User: My target is a sugar phosphate isomerase/epimerase family protein from Rhizobiaceae: MALDERNISVMNFHYVRHTMDRFLSDVCDAGVSRIELWAAAPHFYLGDKTLADARALGRKVRGMGLDIVAFTPEQCIYPVNISAKEPELRDRSLRYFLESMEFATECGAPALLVTAGGGYRDEPTEQALERCVDSMGILCDRAQKLGIDLWMESLPDSFANIIRSAKELRELMDKLKSPALHSVYDVAGAVMTHAMASSISTSWSPIYAARITKDR

The starting design is a 90-residue minibinder: SVLSEEELEFLKKHNVNPDDPSQRKKMEFLIFVFRLSKAVKKLGIMELEKLKKLLKPIWEVNKEYFGLSDEEFEKILKSVKKIFEKKDKN

Here is the predicted structure of the unmutated complex.
Amino acid sequence: MALDERNISVMNFHYVRHTMDRFLSDVCDAGVSRIELWAAAPHFYLGDKTLADARALGRKVRGMGLDIVAFTPEQCIYPVNISAKEPELRDRSLRYFLESMEFATECGAPALLVTAGGGYRDEPTEQALERCVDSMGILCDRAQKLGIDLWMESLPDSFANIIRSAKELRELMDKLKSPALHSVYDVAGAVMTHAMASSISTSWSPIYAARITKDR
Amino acid sequence: SVLSEEELEFLKKHNVNPDDPSQRKKMEFLIFVFRLSKAVKKLGIMELEKLKKLLKPIWEVNKEYFGLSDEEFEKILKSVKKIFEKKDKN
């Protein structure tokens, strides 16, 4: 079965300076049927929204003939890190992703994107990796109970000191052995995951990298 | 992520120096377009004209952020056409 344009999804991050309605309208006009919902200010900041808001957004999107295929809570510029050394930061970060899963479920997204975070550059990286394994265990268990998948992407060295490659990500997945956790790669050259083998997202590669960079 | 040789050549073609911080936003758009175009072609997901239809609104709503003129975007679209016309050796 040949792939076609229905296998492409777009993310509202590209429309940070425009309304969600403008984004959705342009997606429909482009003949794309799938979106990835970037959940952050201004469009959908979790601190300002309820689960009823997520349900309403999901109904609105589906009513336009579109599907939300992934929920991506902002996690590169917000103060979250599931592998943080500080227990209060790690704990708050876990709650952030646990809450995000509930929002994803309520808007009808079958997957949530999660990043591993990292540790201090002057500590052994194995300690950050152990915290990552512990945190991901908690997240994977919740994802299984909710019936959603977790997507994880490796991050470049400039943003993280763990899970920086496909090899490291595969090692984490082998250690966790959770059916909920899947790898995902940059759409512009990435190896597709088993769960999303036919999907391509235009929003993950360069725009996500731009938001990860600290220089503006 | 690390830039490939092909990506560096694409940036050079469009007069973008990846080591110049003032050009970072423009570089990000170019790399996005290049990677998406290569993936779409390789997977056979979308025809060239549909990809252009997808790219145009993304550029239009972000052109001030990227610092791209209409002329620069049209040149980028011509490069996308060449990507689709190039025969894959693998």
């Amino acid at each position: 079965m040949a792939l076609d344009e229905r296998n492409i999804s777009v993310m509202n991050f590209h429309y940070v300076r425009h309304t969600m309605d403008r984004f959705l309208s342009d997606v429909c006009d482009a003949g794309v049927s799938r979106i990835e919902l970037w959940a952050a200010a201004p469009h959908f900041y979790l601190g300002d929204k309820t689960l009823a808001d997520a349900r309403a957004l999901g109904r609105k999107v589906r009513g336009m003939g579109l599907d939300i295929v992934a929920f991506t809570p902002e996690q590169c510029i917000y103060p979250v890190n599931i592998s943080a050394k500080e227990p209060e930061l790690r704990d708050r970060s876990l709650r952030y992703f646990l809450e995000s899963m509930e929002f994803a479920t309520e808007c009808g997204a079958p997957a949530l994107l999660v990043t591993a975070g990292g540790g201090y550059r002057d500590e052994p990286t194995e300690q950050a990796l152990e915290r990552c394994v512990d945190s991901m265990g908690i997240l994977c268990d919740r994802a299984q109970k909710l019936g959603i998948d977790l997507w994880m992407e490796s991050l470049p060295d400039s943003f993280a000191n763990i899970i920086r490659s496909a090899k490291e990500l595969r090692e984490l997945m082998d250690k966790l052995k959770s059916p909920a956790l899947h790898s995902v790669y940059d759409v512009a050259g990435a190896v597709m995951t088993h769960a999303m083998a036919s999907s391509i997202s235009t929003s993950w590669s360069p725009i996500y990298a731009a938001r990860i960079t600290k220089d503006r | 992520s690390v830039l490939s040789e092909e990506e560096l050549e694409f940036l050079k073609k469009h007069n973008v120096n990846p080591d110049d911080p003032s050009q970072r936003k423009k570089m990000e758009f170019l790399i996005f377009v290049f990677r998406l175009s290569k993936a779409v072609k390789k997977l056979g997901i979308m025809e060239l004209e549909k990809l252009k239809k997808l790219l145009k609104p993304i550029w239009e709503v972000n052109k001030e952020y990227f610092g791209l003129s209409d002329e620069e975007f049209e040149k980028i679209l011509k490069s996308v056409k060449k990507i689709f016309e190039k025969k894959d050796k693998n």

How does it sit on the target?

Reply: The structures and binding effects described here, however plausible, are computed rather than measured. The binder's third helix supplies much of the interface. Its K50 forms a salt bridge with target E5, P57 rests on target D26, and V61 lies against target Y15 and H18. Its K53 and N62 hydrogen-bond to the target backbone at D29 and H14, respectively. Just before that helix, binder L43, I45 and M46 meet the target's N-terminal stretch.

User: What's Y to E at position 65 likely to do to binding?

Reply: Likely enhance it. Y65, on helix 3, only grazes target R17, whereas glutamate forms a salt bridge with it. The pose shifts and binder F66 leaves target I207, but the charge pairing appears to outweigh that loss. This variant becomes the parent, the design on which further swaps are made.

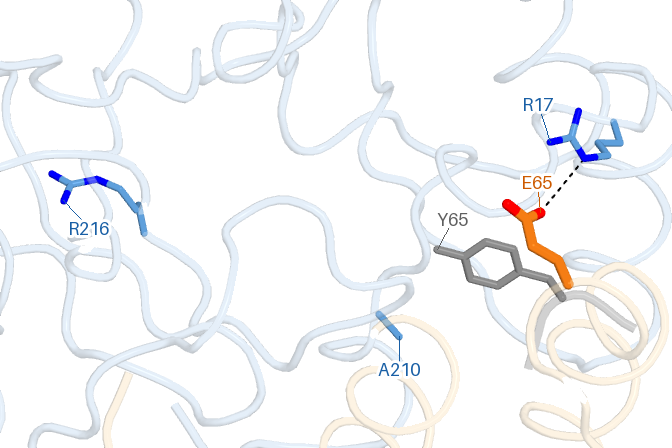
Y to E at position 65, with the old side chain gray, the new one orange, and target R17, A210 and R216 blue. Only one of the repeated predictions is pictured each time, with dashes for its possible hydrogen bonds; only those that persist from model to model count as bonds in the text.

User: What happens with E to P at 28, I to K at 45, M to I at 46 and V to Y at 61?

Reply: Binding probably deteriorates sharply, and the parent stays. No reliable pose emerges. In the parent, I45 and M46 cover target I8, and V61 fits against target Y15 and H18. The swaps may disturb both patches, and proline could distort helix 2, but their effects can't be separated.

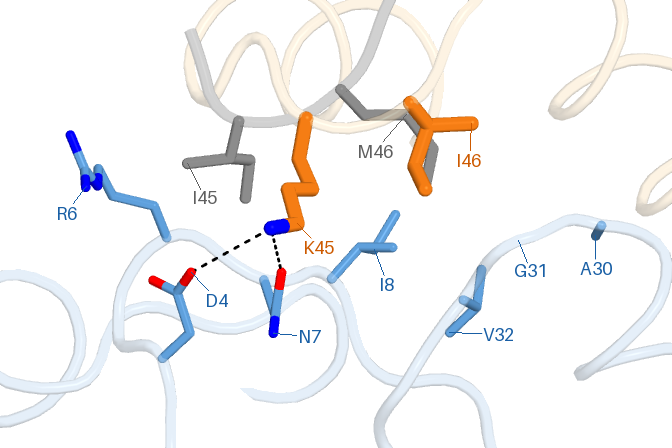
I to K at 45 and M to I at 46, with target D4, R6, N7 and I8.

User: How does E to W at 65, with F to T at 66, compare with the parent in affinity?

Reply: It is predicted to fall far short. Tryptophan lies against target R17 but cannot keep the salt bridge, a plausible cost. Neither residue at binder position 66 makes a lasting contact. The pose also shifts, and binder K53 loses its hydrogen bond to target D29.

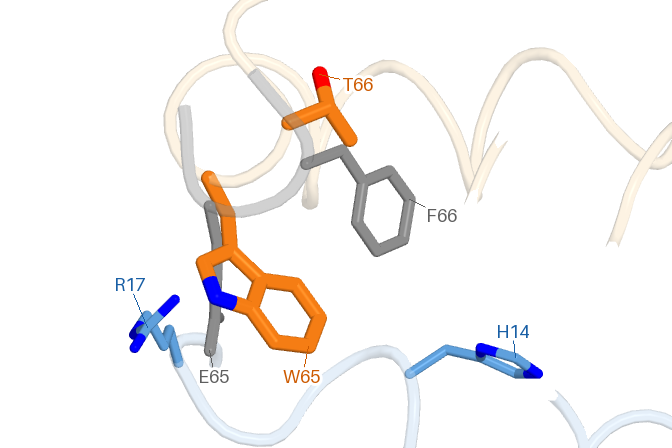
E to W at 65 and F to T at 66, with target H14 and R17.

User: Does K to H at position 50 leave binding intact?

Reply: No, it is expected to impair binding severely. The lysine's salt bridge to target E5 goes, and histidine settles on target L3 instead. As the binder shifts, its L43 and I45 lose their hold on that leucine, so the harm may extend beyond the missing charge pair.

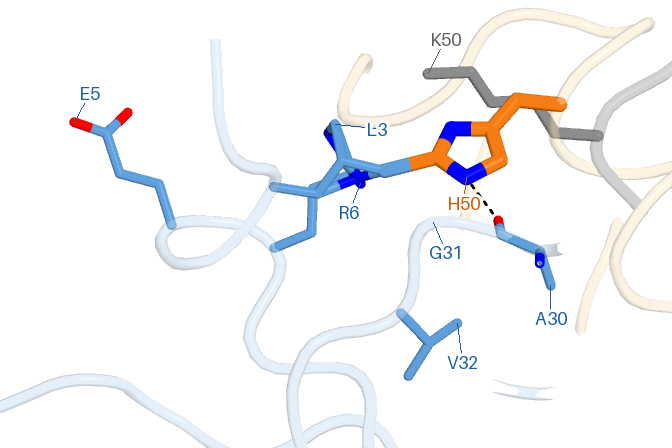
K to H at 50, with target L3, E5, R6 and A30.

User: What's K to R at position 53 likely to do?

Reply: Likely diminish binding. K53, on helix 3, hydrogen-bonds to the backbone of target D29 and leans on target A30. Arginine keeps the charge but only skims that area, suggesting that side-chain shape matters here.

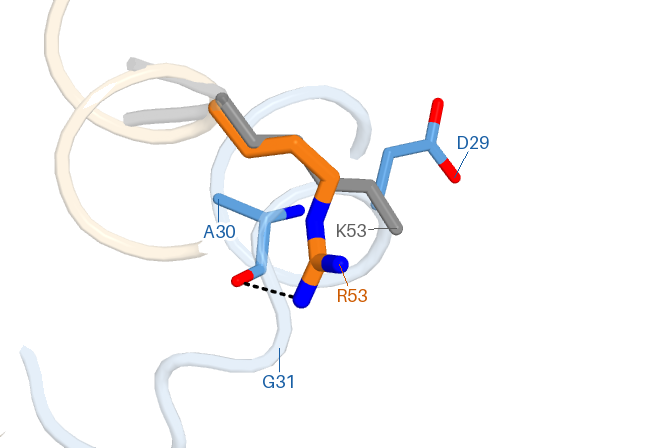
K to R at 53, with target D29, A30 and G31.

User: What happens when the binder carries R to E at 35 and K to T at 50?

Reply: Binding probably drops steeply. Threonine replaces the salt bridge to target E5 with a hydrogen bond. Position 35, on helix 2, goes from brushing target S203 and W204 to resting on target V191. The shifted pose adds some contacts but breaks the bond from binder K53 to target D29. Either swap could be responsible.

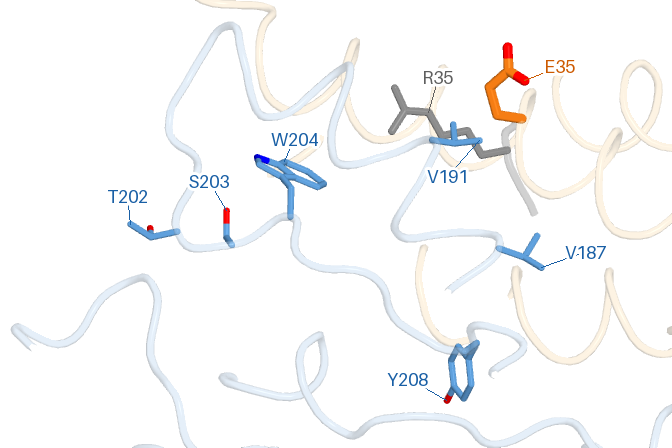
R to E at 35, with target V191, S203 and W204.

User: How does a variant with L to Y at 3, E to I at 28, A to L at 39 and P to E at 57 compare with the parent?

Reply: Its predicted affinity is far lower, and it has no dependable placement. In the parent, positions 3, 28 and 39 touch the target lightly at most, while P57 sits on target D26. Glutamate beside that aspartate could be repelled, though this step doesn't isolate it.

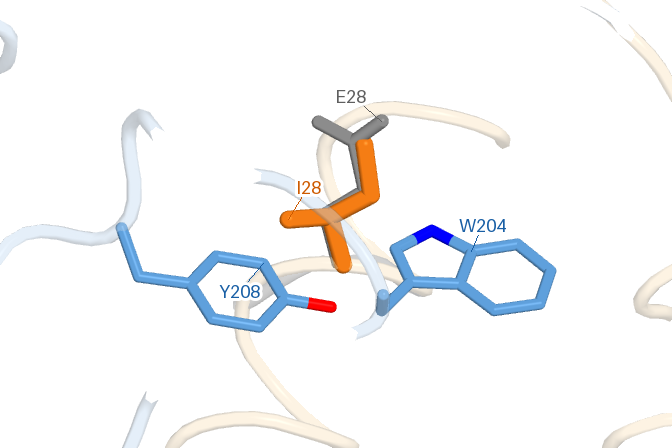
E to I at 28, with the variant laid onto the parent's pose beside target W204 and Y208.

User: Do P to H at 57 and K to E at 78 leave binding intact?

Reply: Yes, and they are predicted to improve it greatly, so both carry forward. Histidine keeps the contact with target D26 and adds a hydrogen bond to target D29, which proline cannot donate. The pose shifts, giving binder K53 a salt bridge to the same D29, while contacts with target L3 and D4 are lost. Position 78, on helix 4, has no stable target contact before or after, so histidine is the likelier contributor, though that remains an inference.

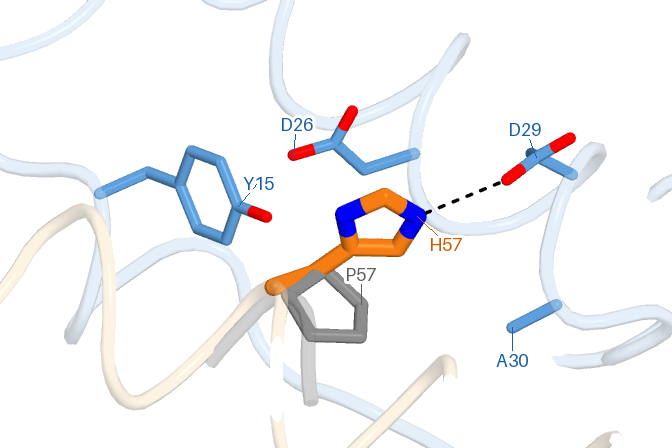
P to H at 57, with target Y15, D26, D29 and A30.

User: What are E to N at 28, R to Y at 35, V to F at 40 and N to I at 62 likely to do?

Reply: Likely diminish binding greatly, with no convincing pose. Isoleucine's side chain cannot reproduce the hydrogen bond from binder N62 to the backbone of target H14, which may be part of the reason. The other positions lie on helix 2 and have little or no target contact in the parent.

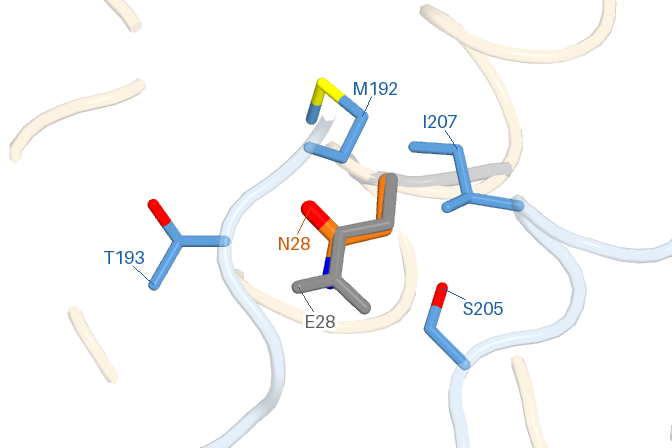
E to N at 28, with the variant laid onto the parent's pose beside target M192, T193, S205 and I207.

User: What happens with V to Y at 61 and E to F at 65?

Reply: Binding probably deteriorates badly. The binder takes a different pose in which neither new ring holds the target. It gives up both valine's fit against target Y15 and H18 and the salt bridge to target R17. Crowding at 61, lost charge at 65, or both could explain it.

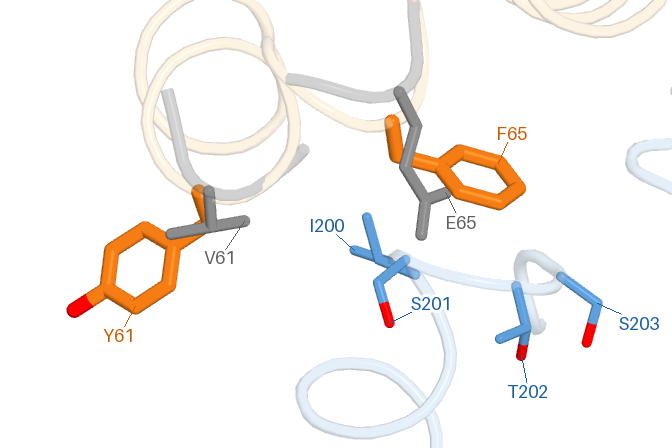
V to Y at 61 and E to F at 65, with the old binder laid onto the new pose beside target I200, S201, T202 and S203.

User: How does I to M at 45, with K to L at 50, compare with the parent?

Reply: It falls far short in modelled affinity, and its placement is uncertain. The parent's I45 rests on target N7, while its K50 touches target A30 and hydrogen-bonds to the backbone of target D29. Leucine's side chain can't make that bond, and flexible methionine may suit the loop less well.

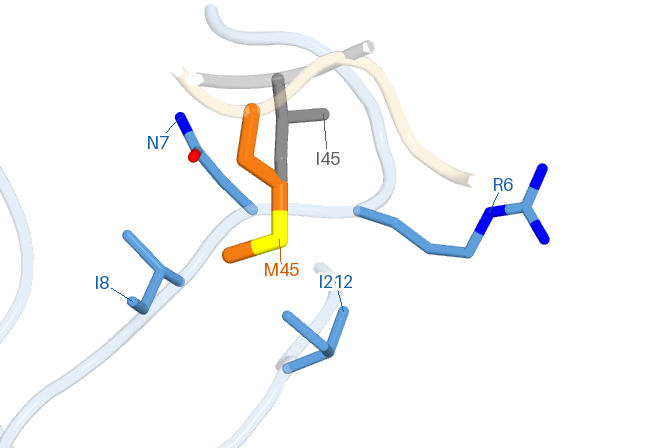
I to M at 45, with the variant laid onto the parent's pose beside target R6, N7, I8 and I212.

User: Does binding survive K to Q at 25, E to L at 28, L to E at 43 and K to F at 50?

Reply: No, predicted binding suffers heavily, and no trustworthy pose remains. Positions 25 and 28 have little contact to lose. However, glutamate puts a charge where binder L43 meets target R6 and I212, and phenylalanine removes the polar tip that reaches target D29. Either could matter.

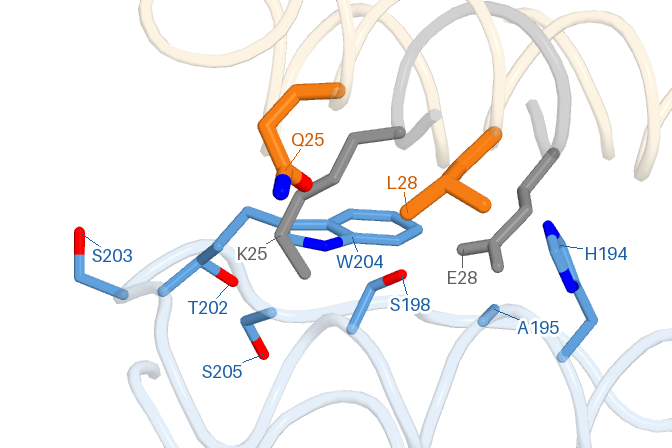
E to L at 28 and K to Q at 25, with target T202, S203, W204 and S205.

User: What's H to R at position 57 likely to do?

Reply: Likely diminish binding a great deal. Arginine stays against target D26 and trades histidine's hydrogen bond for salt bridges to target D26 and D29. Binder K50 also leaves target A30 to pair with target E5. These contacts look favorable and don't explain the loss.

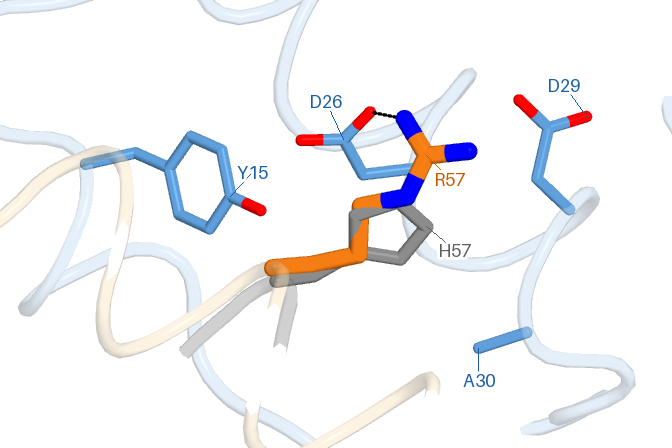
H to R at 57, with target Y15, D26, D29 and A30.

User: What happens with V to E at 2, I to V at 45, K to N at 50 and F to W at 66?

Reply: Binding probably improves, and this becomes the parent. Tryptophan reaches target H14, where phenylalanine had no lasting partner, perhaps thanks to its larger ring system. V45 touches target R6 as well as N7, N50 stays on target A30 without lysine's hydrogen bond, and position 2 remains outside the interface. The pose shifts, and binder K53 loses its salt bridge to target D29. No single swap can take the credit.

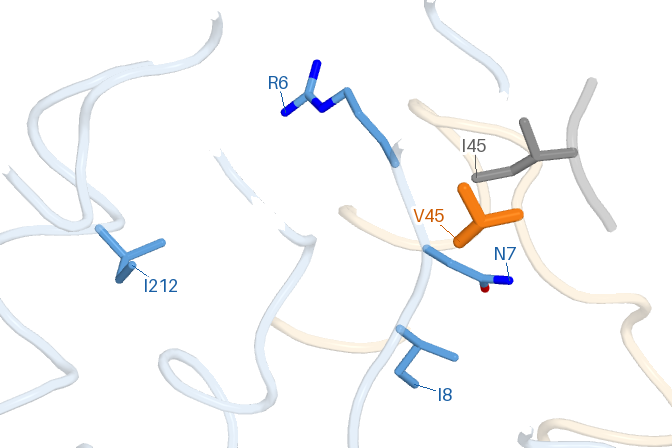
I to V at 45, with target R6, N7, I8 and I212.

User: How does H to Y at position 57 compare with this parent?

Reply: It is predicted to bind far more weakly. Histidine's contacts with target D26 and D29 disappear. In a different pose, tyrosine hydrogen-bonds to target Y185 and lies against target V187 and M192. Like arginine, it may be too long for the original site.

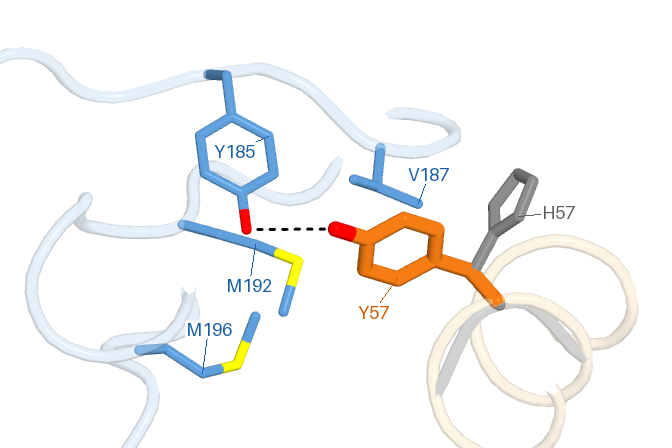
H to Y at 57, with the old binder laid onto the new pose beside target Y185, V187, M192 and M196.

User: Which design comes out best overall?

Reply: The parent from step 14, predicted to bind far better than the start: SELSEEELEFLKKHNVNPDDPSQRKKMEFLIFVFRLSKAVKKLGVMELENLKKLLKHIWEVNKEEWGLSDEEFEKILESVKKIFEKKDKN

It carries V to E at 2, I to V at 45, K to N at 50, P to H at 57, Y to E at 65, F to W at 66 and K to E at 78.

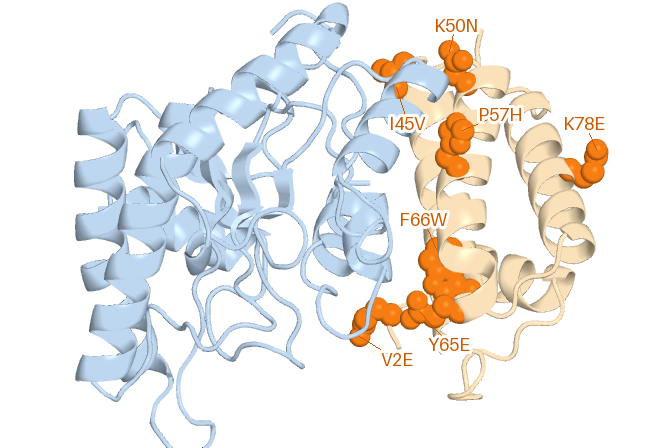
The final complex, with the target pale blue, the binder pale orange, and side chains that differ from the start as orange spheres.

User: What does this target want from a binder?

Reply: The predictions favor an interface carried by helix 3. The clearest preferences are histidine at 57 against target D26 and D29, glutamate at 65 opposite target R17, and lysine over arginine at 53, beside target A30. Support is less direct for compact V61 on target Y15 and H18, for N62 and W66 at target H14, and for N50 on target A30, since those positions change only alongside others.

Hydrophobic side chains complete the modelled interface: binder V45 on target R6 and N7, L36 and M46 on target I8, L54 on target V10 and A30, I58 on target H14, and F32 on target I200.

The predictions disfavor arginine or tyrosine at 57 and histidine at 50. Combined swaps also argue, less firmly, against aromatic residues at 61 and 65, and against leucine or phenylalanine at 50. At the target's acidic D26 and D29, fit appears to count for more than added salt bridges.